Shaping a Minibinder Against an SDR Oxidoreductase

The target was an NAD(P)-dependent oxidoreductase of the short-chain dehydrogenase/reductase (SDR) family from Actinomycetes, possibly one domain of the protein. Its site offered a strand edge for backbone pairing beside a largely nonpolar helix face.

Target sequence: MFRAPVRDLRGKRVFLTGAASGIGRATALAAAREGALLHLTDVDEPRLMDVVEELWDAGAEVAYAAPVDVADHDAVRAMAAEITDRHGAMDVVMNIAGIASWGTIQAMPHRTWERVLDVNLVGPITVLEYLVPPMIAARRGGQVVNVSSAAGIIGMPWHAAYSASKFGLRGVPRCCASTSPRTGSA

Starting 65-residue binder: MTTITIYRIRFLKDEDGEESYEIERTSFDVNANELELAEIIVKLVLDNMKTLKGNDLVVIDVVIH

Computed backbone of the complex, before any changes:
Amino acid sequence: MFRAPVRDLRGKRVFLTGAASGIGRATALAAAREGALLHLTDVDEPRLMDVVEELWDAGAEVAYAAPVDVADHDAVRAMAAEITDRHGAMDVVMNIAGIASWGTIQAMPHRTWERVLDVNLVGPITVLEYLVPPMIAARRGGQVVNVSSAAGIIGMPWHAAYSASKFGLRGVPRCCASTSPRTGSA
Amino acid sequence: MTTITIYRIRFLKDEDGEESYEIERTSFDVNANELELAEIIVKLVLDNMKTLKGNDLVVIDVVIH
């Protein structure tokens, strides 16, 4: 009947890609309802600014919003530096940006495959490369969330393994079992 | 119907400075739209925040099949 009134994201710095549409937009709105201090990016500037206005109308805090293509390494680096300089390290980094499923076979020219890989794979890596080191240095802990629908093609869980290897977390794996009952086959 | 697989990686450092990590895998089926998927993602963050200690870093891969 009742839910807890506590907002656990109040005062937390949340960075999110793909904020202009789809799951990314919905996630920005949901995080805002939990009181997050939002830092948003998407390549689609008009739609990003529409979402920012929607968030403002709802009383949300948007500390940063910029049109950035996650496939643009130098732009991501510059954005990450600006966010860190102005606002400090993020508490949560969310890679949600993505384009086109791998199932679009007949109409996908070679350059489209390169674009899909650049946005869905390389872009998230670049985001982590420049935003996670400040999180580690801040020593407040943090979370990285990577959302993917292309993982069945590229292998899983590549973001988690990449993050472990890249950011100096060279520990020995500890065995973990599945934490939920099986509910069906994929 | 959508299958969601969640890989949660928690990075640990013991009192001797030895680094390790834990991987948990959870998979479940949902009939969820974009709003409901977003709520799942935010709930994951909130749930992990309750268990984070010190300077723990958690990586969550959410795979939507």

All structures and binding changes described here were computed predictions, not experimental observations.

At the start, the binder's third strand made backbone hydrogen bonds to target G142, V144, N146 and S148. Its helix laid A38 against target A26 and T27, V42 against target A30 and A31, and V45 against target V92. Each round made its swaps on the incumbent, the best design so far.

In round 1, swapping in Y7E/Y21S left predicted binding about as strong. Binder Y7 had rested on target P157, whereas the glutamate formed a salt bridge with target R170. Binder position 21 lost only glancing contacts. The pose shifted, with gains and losses that may have balanced, and the starting design stayed.

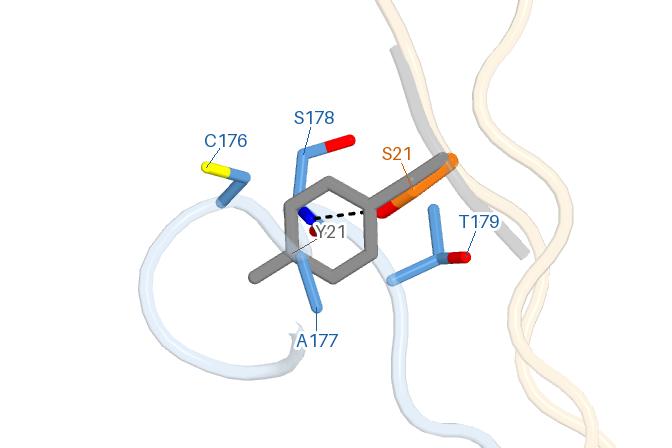
Y21S near target C176 to T179, with the old binder laid onto the new pose, the old side chain gray, the new one orange and target residues blue. Throughout, dashed lines are the polar contacts of just the one model drawn; only those that persist from model to model count as bonds in the text.

In round 2, modelled affinity after E34Q/E39D stood about level with the incumbent's. Glutamine kept the glutamate's contacts with target G22 and I23, suggesting that charge mattered little there. Binder D39 turned a faint contact with target R33 into a salt bridge, without evident benefit. Neither swap was kept.

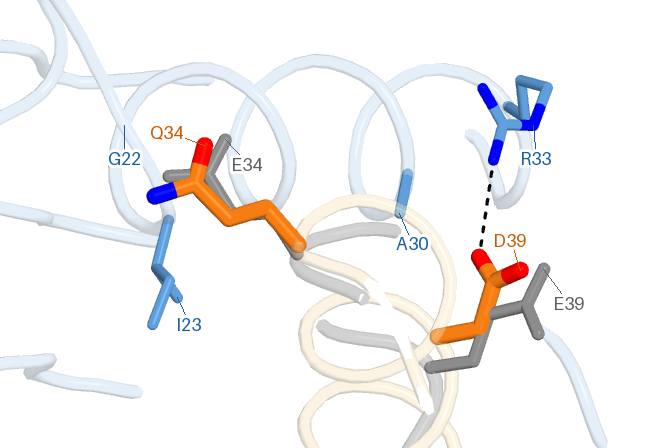
E34Q/E39D with target G22, I23, A30 and R33.

Round 3 tried F11W/I60M, which brought no real change in computed binding and was set aside. Tryptophan lost the phenylalanine's contacts with target A164 and L169 as the pose moved. Methionine preserved both the strand pairing and the contact with target V145.

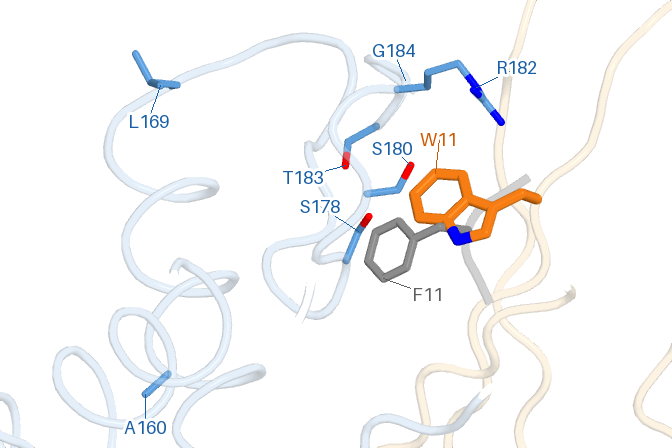
F11W with target A160, L169, S180 and R182.

In round 4, I41K/L57R/D61E was predicted to reduce affinity sharply and was discarded. The binder could not be placed reliably, so only the old contacts offered clues. Binder I41 had lain near target M94, V145 and V147, L57 had touched target G142, and D61 had hydrogen-bonded to target N146. A lysine in such nonpolar surroundings was a plausible liability, though the swaps were not separated.

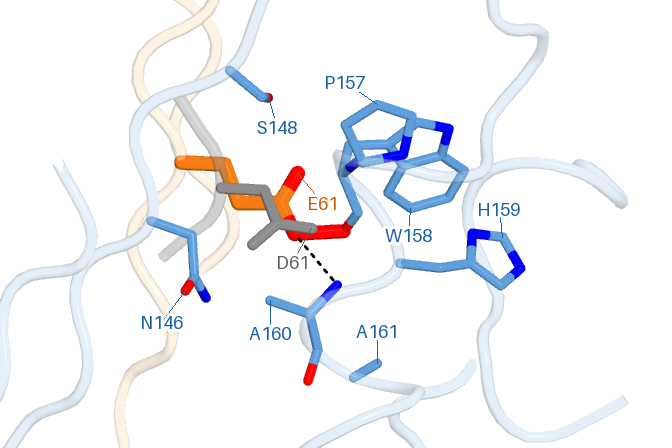
D61E with target N146, H159 and A160.

In round 5, swapping in Y21D/L35K/D61L gave a binder expected to be about equally good, so the incumbent stayed. In a shifted pose, binder D21 gained a hydrogen bond to target Y162 and a salt bridge to target K166, while binder position 35 remained peripheral. Leucine replaced the hydrogen bond to target N146 with packing against that residue and W158, so the bond appeared dispensable in this combination.

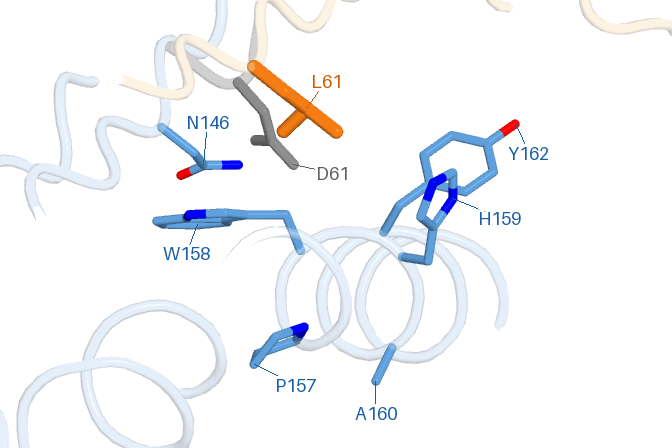
D61L with target N146, W158, H159 and A160.

In round 6, predicted affinity after V42P/L44V/D61I stood far below the incumbent's, and the swaps were dropped. Binder position 42 slid from target A30 and A31 to A26 and T27, and binder E34 lost target G22 and I23. Binder V44 only grazed the target, and I61 met target M156 instead of N146. Proline lacks the backbone hydrogen that a helix needs, so it may have driven this displacement.

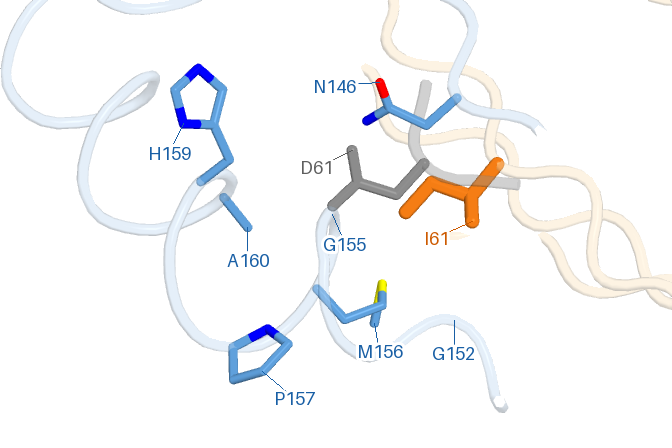
D61I with target N146, M156, H159 and A160.

Round 7 tried D56N/V58I, a predicted improvement that became the incumbent. Both positions kept their backbone bonds to the target strand. Nearby, binder G54 gained a backbone hydrogen bond to target G141, and binder L52 moved from target Q143 to G141, although binder N55 left target R139. The longer pairing may explain the gain, which could not be assigned to either swap alone.

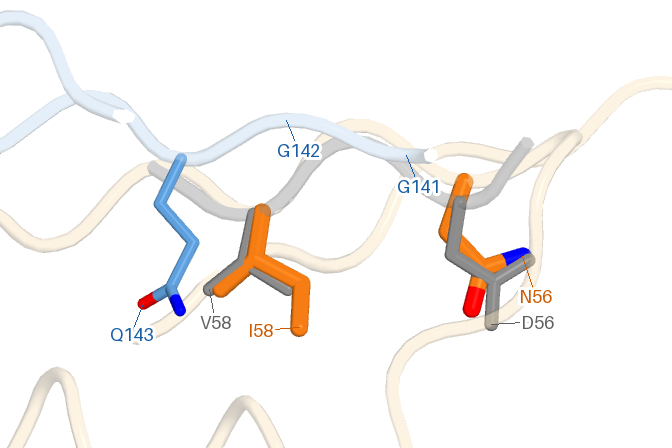
D56N/V58I with target G141, G142 and Q143.

In round 8, Y21S/L35E/I58T was predicted to roughly preserve affinity and was not adopted. In the incumbent, binder Y21 lay along target G171 to R174, making hydrogen bonds; serine held no lasting contact, suggesting that this patch contributed little. Binder E35 merely skimmed target A26, and threonine maintained the strand pairing.

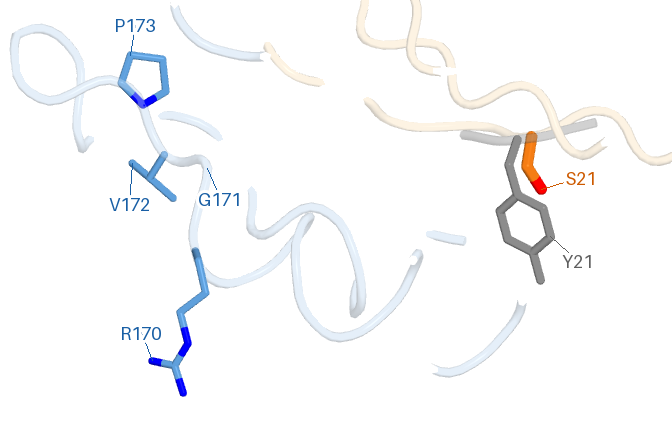
Y21S with target R170 to P173.

In round 9, swapping in A38K/V45S left a much weaker binder in the prediction, and the incumbent stood. Lysine touched target I23 and A26, where alanine had fitted against A26 and T27. Serine kept the backbone bond to target Q143 but lost the valine's contact with target V92. Crowding at one position, lost nonpolar packing at the other, or both could account for the decline.

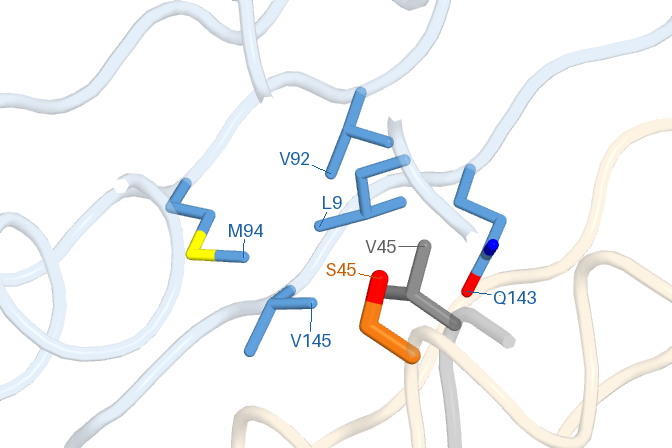
V45S with target L9, V92, M94 and Q143.

In round 10, computed affinity after Y21V/E34D/L35E stood roughly level with that of the incumbent, which was retained. Valine, like serine before it, gave up target G171 to R174. Aspartate still reached target G22 and I23, and binder E35 stayed at the margin. All three positions again looked permissive.

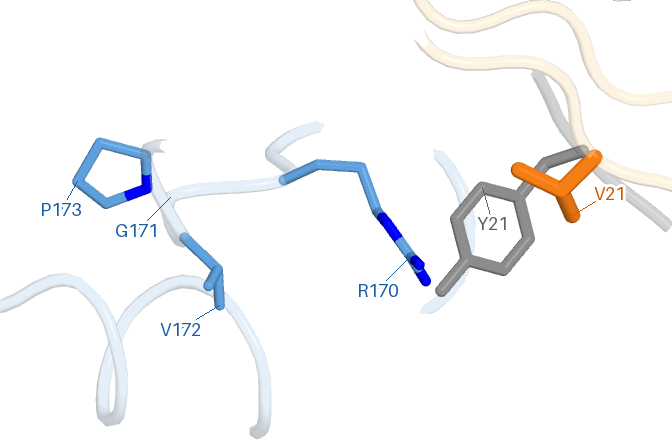
Y21V with target R170 to P173.

Round 11 tried E34K/I41L/V59M, a predicted regression that was not kept. Lysine retained target G22 and I23, leucine engaged target V147 more closely, and methionine reached beyond target V144 to V132 and F167. New backbone bonds also appeared elsewhere, so the contacts did not explain the loss.

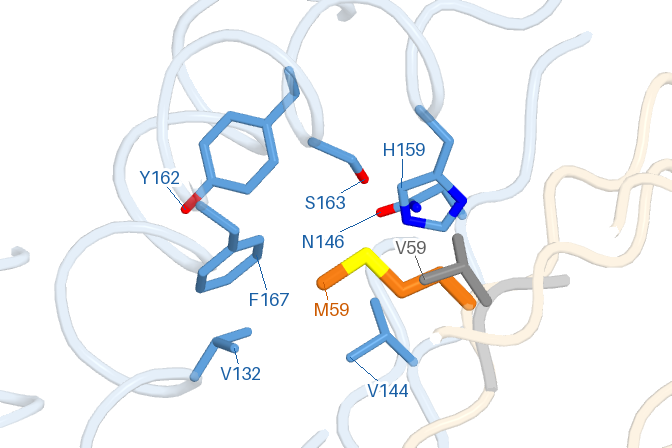
V59M with target V132, V144 and F167.

In round 12, E19D/E22K was predicted to reduce affinity and was rejected. Binder E19 had touched target L169 and hydrogen-bonded to the backbone of target R170, which the shorter aspartate scarcely reached. Binder E22 had formed a salt bridge with target R174, whereas lysine presented a like charge. Either lost interaction could have mattered.

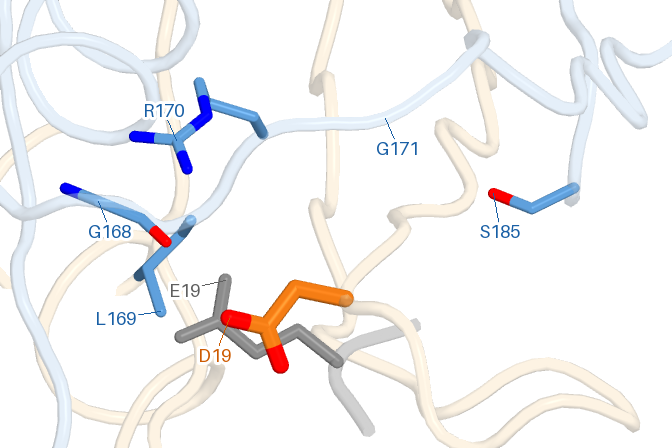
E19D with target G168, L169 and R170.

In round 13, swapping in E22F/I58W/I60H left modelled binding far weaker, and none was carried forward. Phenylalanine forfeited the salt bridge to target R174, tryptophan reached target R170 to V172, and histidine stayed on target V145 while hydrogen-bonding to target Q143. The strand pairing survived, but the pose shifted. Lost charge, added bulk and a polar ring against valine were all possible causes.

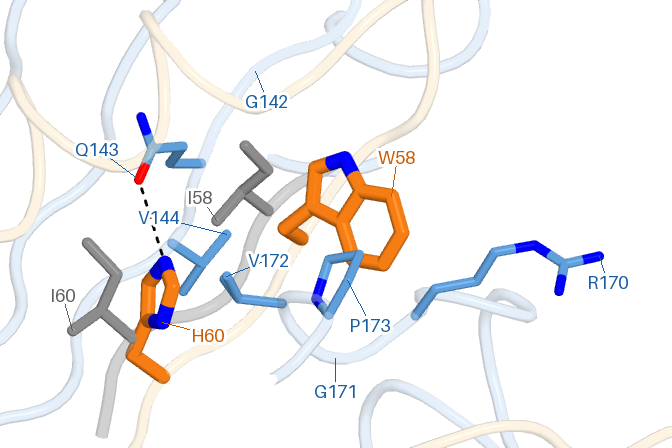
I58W/I60H with target G142 to V144 and R170 to P173.

In round 14, expected affinity after L12W/L46K/I58M stood about level, leaving the incumbent in place. Binder position 12 had no stable contact before or after. Lysine still lay against target D8, L9 and E34 and added a salt bridge to that glutamate, its long aliphatic stem perhaps standing in for leucine. Methionine kept the backbone pairing and touched target Q143.

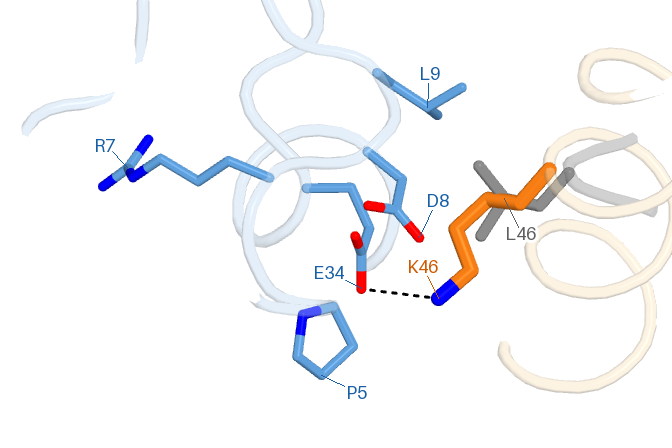
L46K with target R7, D8, L9 and E34.

Round 15 tried F11Y/K13I/I60F, which improved predicted binding and became the incumbent. Binder K13 had made no lasting contact, but in the shifted pose isoleucine rested on target I136 and its backbone bonded to target R139. Phenylalanine kept the strand pairing and the contact with target V145, while tyrosine abandoned target A164 and L169. Binder I41 also settled against target M94. Added nonpolar packing was a likely contributor, although no swap was tested alone.

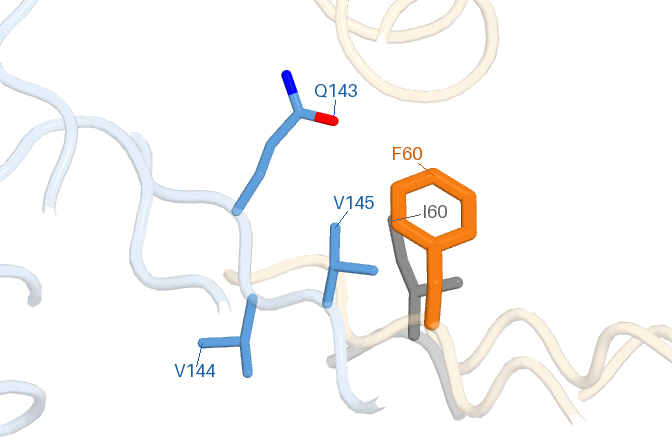
I60F with target Q143, V144 and V145.

The best design overall therefore carried F11Y/K13I/D56N/V58I/I60F. It was predicted to bind better than the start, with a confidently modelled interface.

Final sequence: MTTITIYRIRYLIDEDGEESYEIERTSFDVNANELELAEIIVKLVLDNMKTLKGNNLIVFDVVIH

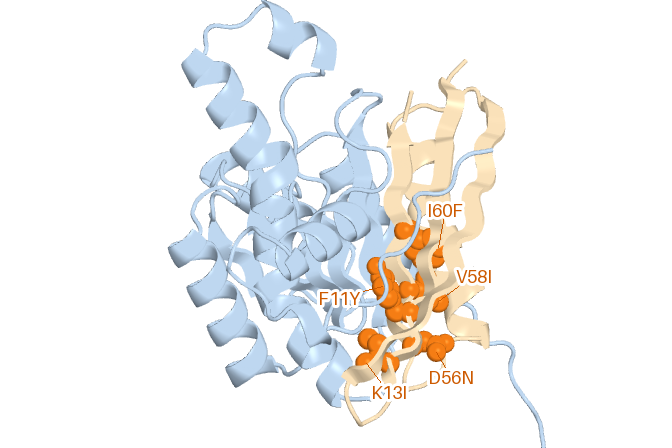
The final complex, with the target pale blue, the binder pale orange and side chains differing from the start as orange spheres.

The predictions favored a binder whose backbone, at positions 54 to 64, paired with target G141 to A150. The best design combined N56 with I58, though position 58 also accepted threonine and methionine. It placed nonpolar F60 over target V145 and I13 on target I136. Its helix presented small A38 and aliphatic I41, V42 and V45 to the target's nonpolar surface, while position 46 accepted leucine or lysine. Binder positions 21 and 35 were forgiving, and the glutamates at 19 and 22 appeared worth keeping.

The cautions all came from combined swaps. In the binder, the predictions argued against proline within the helix, lysine at 38 or 41, serine at 45, and tryptophan at 58 alongside histidine at 60. They also disfavored E34K/I41L/V59M, despite its added contacts.